User: The target is the transcription factor MBF1 from Pleistophoridae: MSDQDTKPLIIKKYVKKSVKQEEEVSRLVKLDVKGTKIMVHARENMKMTQKDLAGKINKPVSVVRDIEKGEEVERSVVEMVEKTLGVKVLGGK
The starting antibody Fv is: VH: EVQLVESGGGLVQPGGSLRLSCAASGFTISNTFMHWVRQAPGKGLEWVAYINPSEGFTSYADSVKGRFTISADTSKNTAYLQMNSLRAEDTAVYYCARGSDSIPSPFLFYYWGQGTLVTVSS VL: DIQMTQSPSSLSASVGDRVTITCRASQSISNDLAWYQQKPGKAPKLLIYSASSLASGVPSRFSGSRSGTDFTLTISSLQPEDFATYYCQQGFLGIVTFGQGTKVEIK

Backbone model:
């Protein structure tokens, strides 16, 4: 079996977070503990359940639940969450 | 009550820079998202950017990314729009806006300022 | 990005007419749709939020509805003060997009 990447998607993968972590952009990410806390706090401050947020980003509730558990998810989905909640959850600041 | 007052508009040459201010009163900007919306003469509304002042999170329309920077100074209860590398198509009335405390969406614009005109012309 | 296609671009109607303005989203935006009224020289005024909820102080002749990705603003009996330009706006996915506007002229 083979994964067929388009050329733009091949350029990046997973390098350690260190100093030169990366100009590369991974398609899959996961939140660390600090990021999940920021996400949950922001969502609850807006009085939204996980289902409410899922509706706001047009995704199944399982996607929001998985992100908040620190599971791998597409970076683009996390960016939708960040823009919807007005917070940064990747990188923990 | 709630007021938003824009200032800093004026005439500027292409390639120039300008900083707009949105002075807020009647509420604390750190409790809400602050938005800039512009309208070219005779044209429709175009959203420009927002900031969540409590987190420092910013988001921009593609048309202004890399050229405009939204910021906030919570001690002055003021939001700013720094506009660099200005182009003729940036000519517009610039409004700042926010949502209502009673309406639970930060992407609705219940309160608007009066607008400040930016003209980019040789 | 989500495209908001508003129609018609302008219309003329008589006082008392029922006026309907339509806004179509290029993808599902749930109920995250607002309507604004703007009179010349003034900032926009929020009329409808969440597709069908009437904002405070807005006359009951204004109403909003949704069918899938099609949203409608209705003025049940047009009044002289309703001469204005109307905009739809979505805020879904943390992205704000306006329709291009509908100018309502009163005969």
């Amino acid at each position: 079996m083979s994964d067929q990447d388009t050329k733009p998607l091949i350029i990046k993968k997973y390098v350690k977070k260190s100093v030169k972590q990366e100009e590369e952009v991974s398609r899959l990410v996961k939140l660390d503990v600090k990021g999940t806390k920021i996400m949950v706090h922001a969502r609850e401050n807006m009085k939204m359940t996980q289902k409410d947020l899922a509706g706001k980003i047009n995704k199944p509730v399982s996607v929001v639940r998985d992100i908040e558990k620190g599971e791998e998810v597409e970076r683009s989905v996390v960016e939708m969450v960040e823009k919807t909640l007005g917070v940064k959850v990747l990188g923990g600041k | 009550e709630v007021q938003l007052v824009e200032s800093g508009g004026g005439l500027v040459q292409p390639g120039g820079s300008l900083r707009l201010s949105c002075a807020a009163s009647g509420f604390t900007i750190s409790n809400t998202f602050m938005h800039w919306v512009r309208q070219a003469p005779g044209k429709g509304l175009e959203w420009v950017a927002y900031i969540n002042p409590s987190e420092g999170f910013t988001s921009y329309a593609d048309s202004v990314k890399g050229r405009f920077t939204i910021s906030a100074d919570t001690s002055k209860n003021t939001a700013y729009l720094q506009m660099n590398s200005l182009r003729a198509e940036d000519t517009a009335v610039y409004y700042c806006a926010r949502g209502s405390d009673s309406i639970p969406s930060p992407f609705l614009f219940y309160y608007w300022g009066q607008g400040t005109l930016v003209t980019v012309s040789s | 990005d989500i495209q908001m296609t508003q129609s018609p671009s302008s219309l003329s109607a008589s006082v008392g007419d029922r006026v309907t303005i339509t806004c179509r989203a290029s993808q599902s935006i749930s109920n995250d749709l607002a309507w604004y009224q703007q009179k010349p020289g003034k900032a926009p005024k929020l009329l409808i939020y969440s597709a069908s909820s009437l904002a405070s102080g807005v006359p009951s002749r204004f109403s909003g509805s949704r069918s899938g990705t099609d949203f409608t603003l209705t003025i049940s009996s047009l009044q002289p003060e309703d001469f204005a330009t109307y905009y739809c706006q979505q805020g879904f996915l943390g992205i704000v997009t306006f329709g291009q506007g509908t100018k309502v002229e009163i005969k």
Where do they meet?

Model: The heavy chain covers target Met46 and the stretch from Glu82 to Lys88, where a helix runs into a loop. The light chain meets target Gly55 to Asn58. Numbering is sequential along each chain. All structures and outcomes here are computed predictions, not laboratory measurements.

User: The first step is light-chain D32R + L93K. What is the predicted effect on binding?

Model: Decline, and a steep one. Light-chain Asp32 forms a salt bridge with target Lys56, and Leu93 rests against target Ile57. The variant has no reliable docking arrangement. Two positive charges near a lysine may be repelled, though the replacements cannot be judged separately.

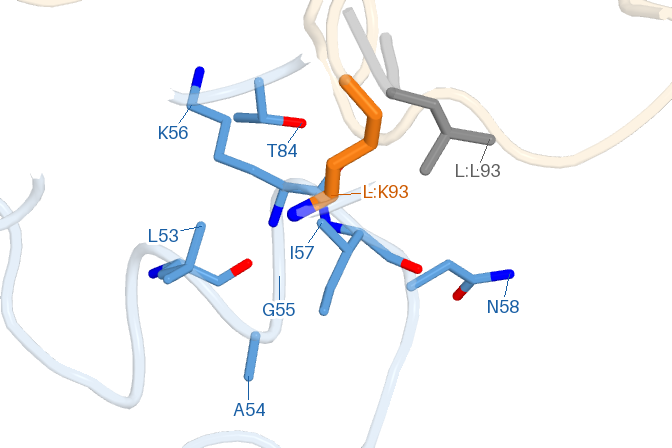
Light-chain L93K overlaid on the earlier pose near target Lys56 and Ile57, with the old side chain gray, the new one orange and target residues blue. Only one of the repeated predictions is pictured each time, with dashes for its possible hydrogen bonds; the text counts only contacts that most of the models share.

User: Is it correct that heavy-chain F33I + S59H outperforms the working design, meaning the best so far?

Model: No, it is predicted to underperform badly. Heavy-chain Phe33 lies against target Met46 and Gly86, while Ser59 only grazes target Lys83. Isoleucine may fit poorly, or histidine may crowd its neighbours; no dependable complex emerges to show which.

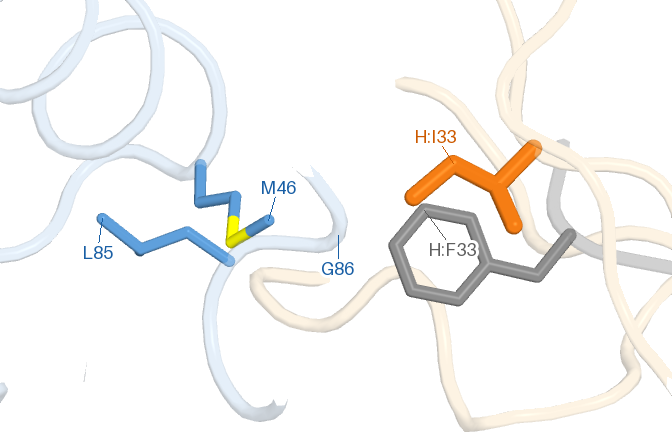
Heavy-chain F33I beside target Met46, Leu85 and Gly86.

User: Does heavy-chain F33W + N52D + F107G impair binding?

Model: Yes, severely in the prediction, which cannot place the antibody with confidence. The replacements enlarge the ring against target Met46, put a charge where heavy-chain Asn52 hydrogen-bonds to the target Gly86 backbone, and remove the ring against target Thr84. Any could be costly.

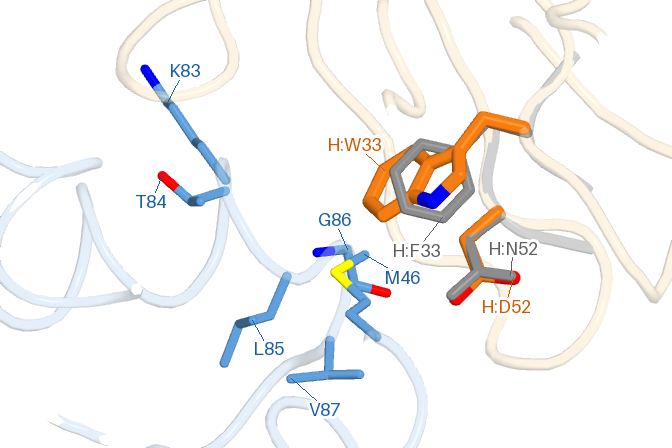
Heavy-chain F33W + N52D overlaid on the earlier pose near target Met46 and Gly86.

User: Is heavy-chain F57L with light-chain F92L + L93P a gain or a loss?

Model: A large predicted loss, with no settled pose. Heavy-chain Phe57 spans target Glu82, Lys83 and Gly86 to Lys88, while light-chain Phe92 and Leu93 cover target Gly55 to Asn58. Smaller side chains probably weaken both patches, and proline may also distort the loop.

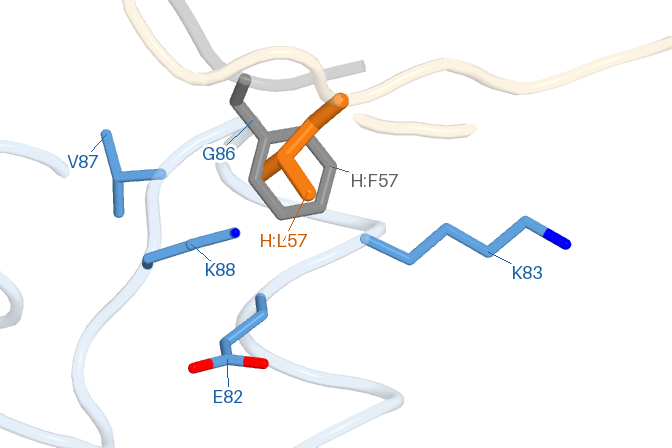
Heavy-chain F57L against target Glu82, Lys83 and Gly86 to Lys88.

User: After heavy-chain E55H + F57Y + G99R, does the antibody bind more or less avidly?

Model: More avidly, by prediction, so this becomes the working design. Heavy-chain His55 and Tyr57 keep their predecessors' contacts. Where glycine offers no steady contact, heavy-chain Arg99 reaches target Met46 and hydrogen-bonds to its backbone. Heavy-chain Ser105 also gains a hydrogen bond to target Lys56. Arginine's reach plausibly helps, but the three replacements share the credit.

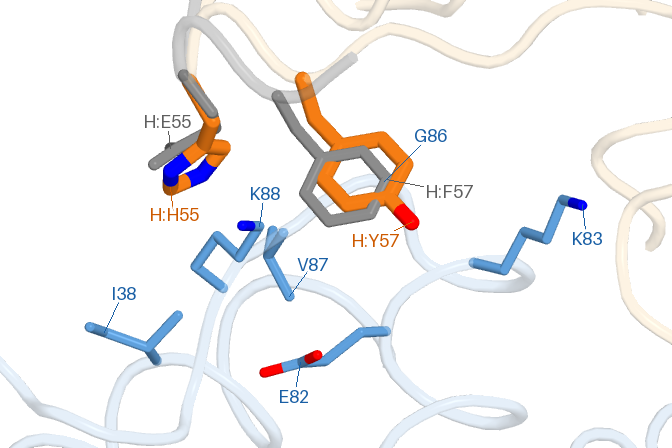
Heavy-chain F57Y + E55H near target Lys83, Val87 and Lys88.

User: Is light-chain D32E + G94S expected to keep, gain or lose binding?

Model: It is expected to gain, and both replacements carry forward. Light-chain Glu32 preserves the salt bridge with target Lys56. Light-chain Gly94 merely brushes target Lys83 and Thr84, whereas Ser94 hydrogen-bonds to both, using its backbone for Lys83. A small hydroxyl side chain seems suited to this helix end, though the longer acid may contribute.

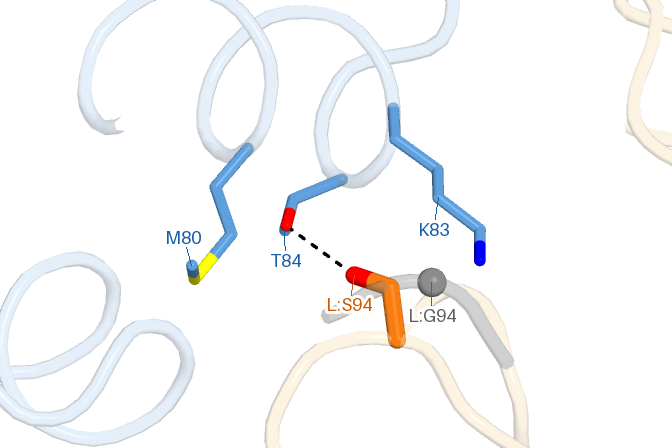
Light-chain G94S beside target Met80, Lys83 and Thr84.

User: What verdict describes the predicted effect of heavy-chain P106L with light-chain S94L + I95Y?

Model: Decline, by a wide margin. Heavy-chain Pro106 nestles against target Met46, Met48 and Lys56, but Leu106 makes only glancing contacts here. Light-chain Leu94 reaches target Met80 yet loses the Thr84 hydrogen bond, and light-chain Tyr95 finds no steady partner. Heavy-chain Phe107 also leaves target Thr84, suggesting that the combined bulk unsettles neighbouring loops.

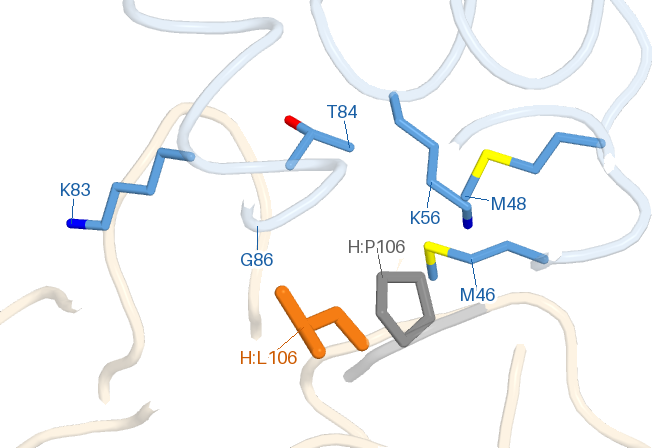
Heavy-chain P106L near target Met46, Met48 and Lys56.

User: Would it be correct to say heavy-chain F33E beats the working design?

Model: No, its predicted binding is far poorer, with no credible pose. Heavy-chain Phe33 now touches target Met46, Leu85 and Gly86. This lone replacement suggests that the greasy patch tolerates a charge badly, since glutamate would shed water without finding a positive partner.

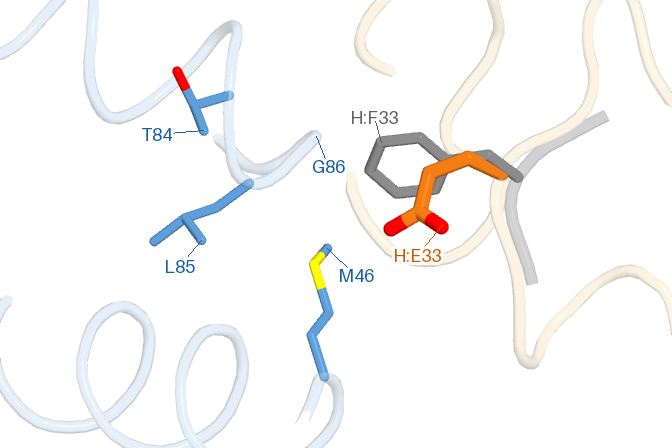
Heavy-chain F33E overlaid on the earlier pose near target Met46, Leu85 and Gly86.

User: Is binding impaired by heavy-chain F33Q + H55V + R99G?

Model: Yes, greatly, and the prediction yields no trustworthy complex. Glutamine puts a polar group in that same patch, valine changes the contact with target Val87, and glycine removes an arginine that by now only skims target Met46. Polarity at heavy-chain position 33 is a plausible cause, but is not isolated.

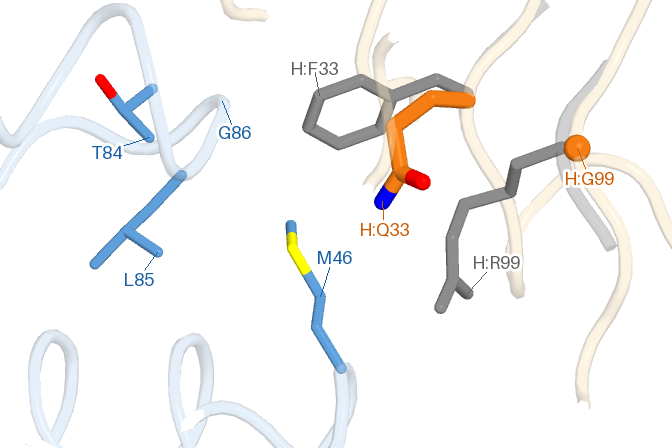
Heavy-chain F33Q + R99G overlaid on the earlier pose near target Met46 and Gly86.

User: Does heavy-chain P106D with light-chain S94V count as a gain or a loss?

Model: A predicted loss. Heavy-chain Asp106 keeps target Met46 but gives up proline's contacts with Met48 and Lys56. Light-chain Val94 touches target Lys83 and Thr84 without serine's hydrogen bonds. The pair seems mismatched, placing a charge beside methionines and a hydrocarbon beside a hydroxyl.

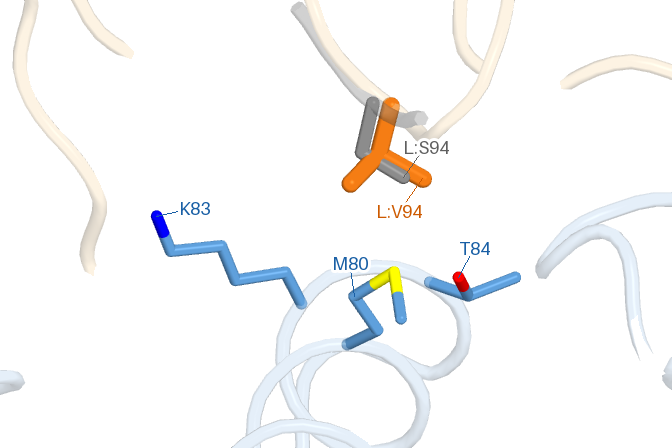
Light-chain S94V near target Lys83 and Thr84, with the old binder overlaid on the new pose.

User: With heavy-chain S105D, is binding more or less avid?

Model: More avid, the prediction says, and the working design takes it on. Heavy-chain Ser105 has only a faint contact with target Lys56 at this point; Asp105 lies against it and forms a salt bridge. The light-chain Gly91 backbone also bonds to that lysine, although light-chain Ser94 lets go of target Lys83. This single replacement suggests that Lys56 welcomes a second acidic partner.

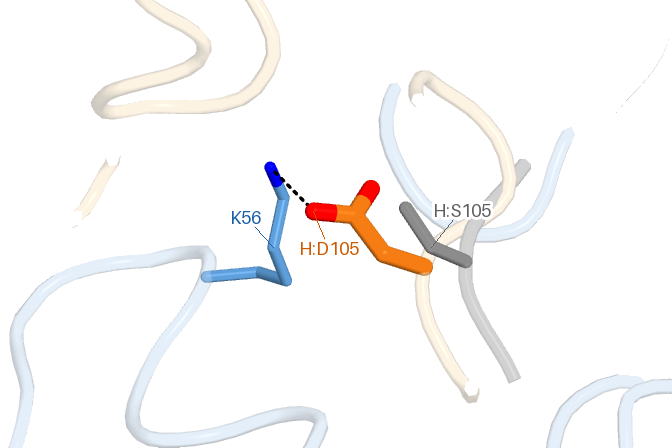
Heavy-chain S105D beside target Lys56.

User: Should heavy-chain Y57W keep, gain or lose binding?

Model: It is predicted to lose heavily, with no convincing placement. Heavy-chain Tyr57 fits against target Glu82, Lys83 and Gly86 to Lys88. Tryptophan is aromatic too, so its larger double ring is probably the wrong shape for this turn.

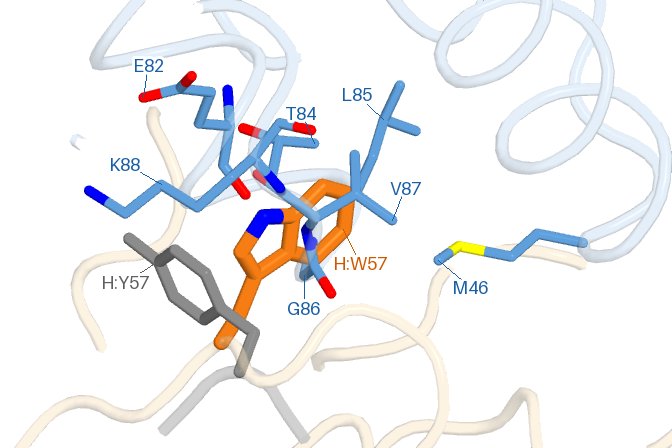
Heavy-chain Y57W overlaid on the earlier pose near target Glu82 and Gly86 to Lys88.

User: What is predicted for heavy-chain Y57Q + P106L?

Model: Decline, a sharp one, leaving the pose unresolved. Flexible, polar glutamine probably cannot replace the flat ring along target Gly86 to Lys88. Leucine simultaneously replaces the proline against target Met46, and its share is unknown.

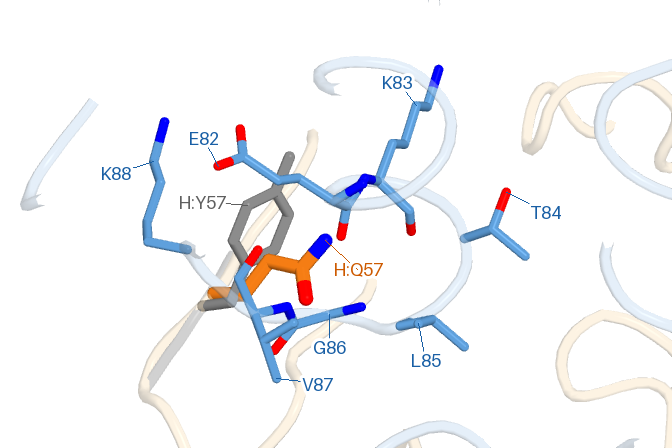
Heavy-chain Y57Q overlaid on the earlier pose near target Lys83 and Gly86 to Lys88.

User: Is it correct that heavy-chain H55N with light-chain S94G does better than the working design?

Model: No, it is predicted to do worse. Heavy-chain Asn55 trades histidine's packing on target Val87 and Lys88 for a hydrogen bond to the Gly86 backbone, while heavy-chain Asn52 loses its bond to target Leu85. Light-chain Gly94 forfeits the hydrogen bond to target Thr84. The new bond apparently cannot cover these losses.

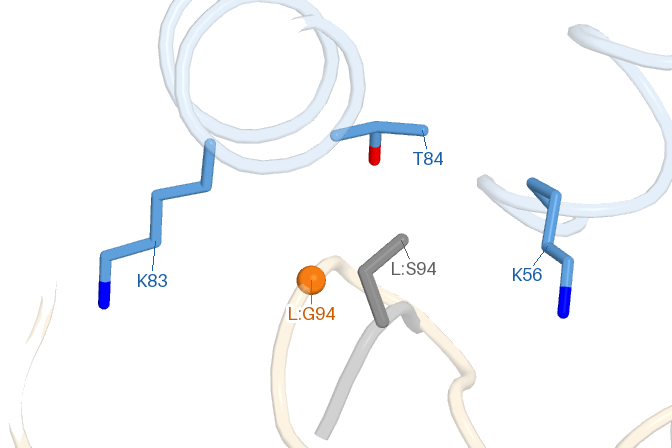
Light-chain S94G near target Lys83 and Thr84.

User: Does heavy-chain Y57F with light-chain I95L impair binding?

Model: No, predicted binding is about the same, and the working design stays as it is. Heavy-chain Phe57 touches the same target residues as tyrosine, suggesting that the ring matters more than the hydroxyl. Light-chain Leu95, like isoleucine, hardly reaches target Lys83.

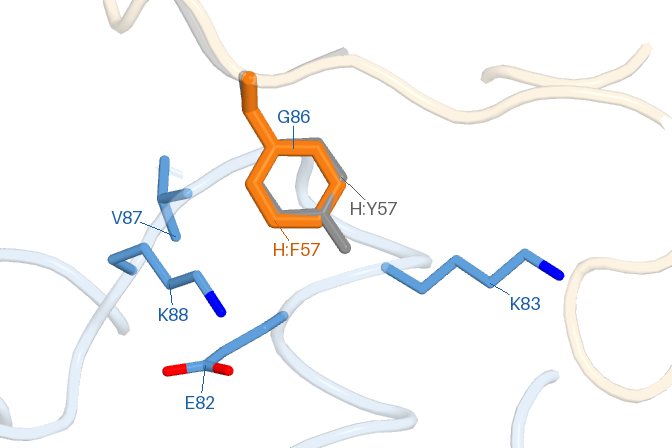
Heavy-chain Y57F against target Glu82, Lys83 and Gly86 to Lys88.

User: Is heavy-chain F33Y + Y50R a gain or a loss?

Model: A major predicted loss, without a reliable pose. Tyrosine adds a hydroxyl where heavy-chain Phe33 meets target Met46 and Thr84 to Gly86. Heavy-chain Tyr50 hydrogen-bonds to the target Lys83 backbone and covers Gly86; arginine removes that ring and brings positive charge near a lysine. Either could be responsible.

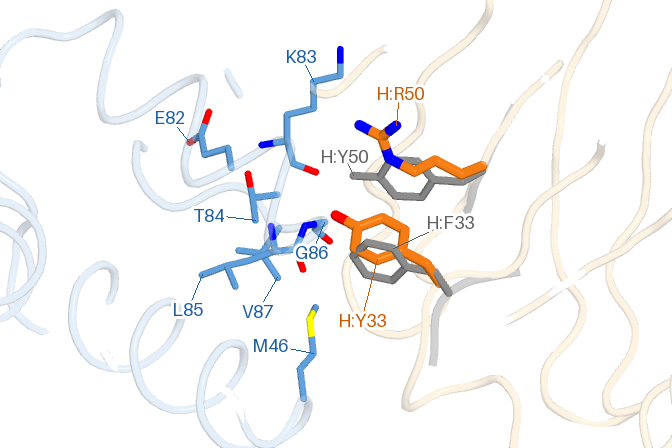
Heavy-chain F33Y + Y50R overlaid on the earlier pose near target Met46, Lys83 and Gly86.

User: Does heavy-chain Y57G + D105L make binding more or less avid?

Model: Far less avid, by prediction, and no clear binding mode remains. Glycine removes the ring along target Gly86 to Lys88, and leucine cannot form a salt bridge with target Lys56. Two separate anchors appear to go at once.

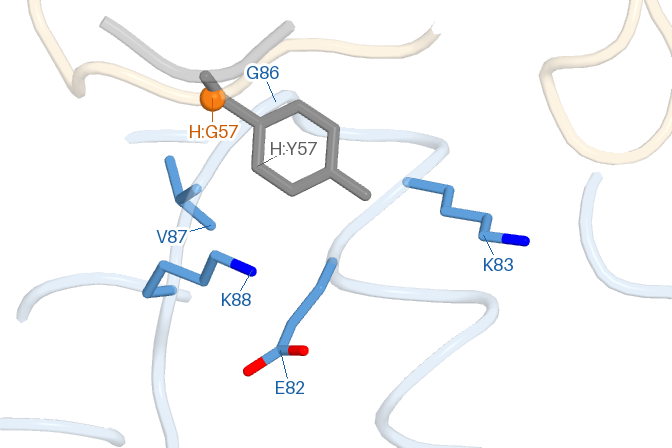
Heavy-chain Y57G near target Lys83 and Gly86 to Lys88.

User: Is heavy-chain F33L + P106L likely to keep, gain or lose binding?

Model: It is predicted to gain, and becomes the working design. Heavy-chain Leu33 keeps target Met46 but gives up Thr84 to Gly86. Heavy-chain Leu106 touches both target Met46 and Met48, where proline now reaches only Met46, and the heavy-chain Ser30 backbone gains a hydrogen bond to target Asn45. Two leucines may fit the methionines well together, though the contacts do not fully explain the gain. The earlier P106L losses involve other replacements, so context seems to matter.

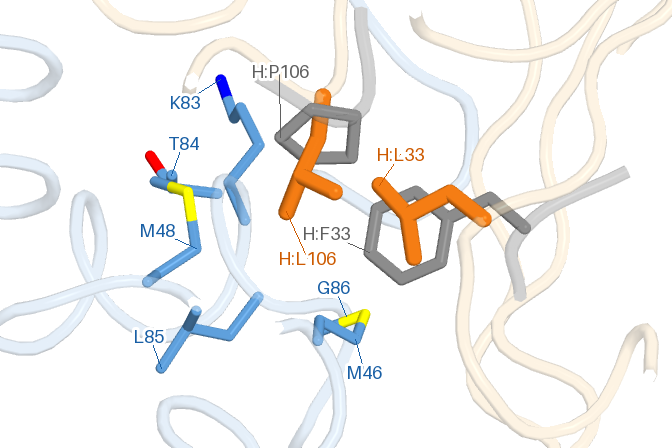
Heavy-chain F33L + P106L beside target Met46 and Met48.

User: Which design is best overall?

Model: The one carrying heavy-chain F33L + E55H + F57Y + G99R + S105D + P106L and light-chain D32E + G94S. It is predicted to bind far better than the start, with a confidently modelled interface.

Its sequence is: VH: EVQLVESGGGLVQPGGSLRLSCAASGFTISNTLMHWVRQAPGKGLEWVAYINPSHGYTSYADSVKGRFTISADTSKNTAYLQMNSLRAEDTAVYYCARRSDSIPDLFLFYYWGQGTLVTVSS VL: DIQMTQSPSSLSASVGDRVTITCRASQSISNELAWYQQKPGKAPKLLIYSASSLASGVPSRFSGSRSGTDFTLTISSLQPEDFATYYCQQGFLSIVTFGQGTKVEIK

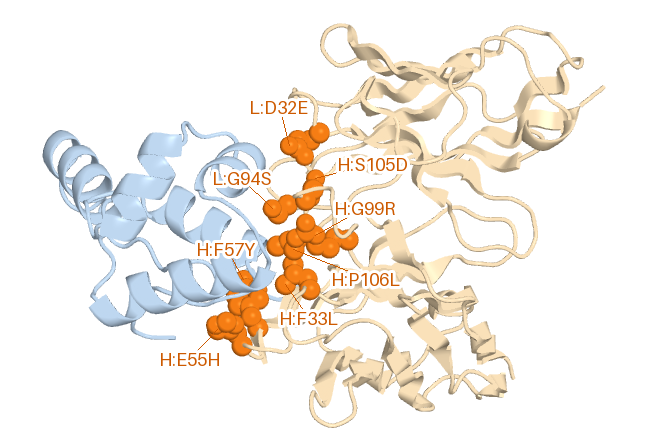
The whole final complex, with the target pale blue, the binder pale orange and side chains that differ from the start as orange spheres.

User: What does this target want from a binder?

Model: The predictions favor acidic partners for target Lys56, at heavy-chain 105 and light-chain 32, and nonpolar side chains against target Met46 and Met48, best of all the leucine pair at heavy-chain 33 and 106. Along target Lys83 to Lys88, they favor a single aromatic ring, tyrosine or phenylalanine, at heavy-chain 57, with heavy-chain His55 on Val87. Heavy-chain Tyr50, Asn52 and Arg99 supply hydrogen bonds to the target backbone. Target Thr84 suits a small hydroxyl at light-chain 94 alongside heavy-chain Phe107, while light-chain Phe92 and Leu93 cover target Asn58 and Ile57.

The clearest things to avoid are glutamate at heavy-chain 33 and tryptophan at heavy-chain 57, each predicted to be damaging alone. On weaker evidence from combined replacements, the predictions also disfavor positive charges near target Lys56, removal of the heavy-chain 57 ring, and loss of the light-chain Ser94 hydroxyl.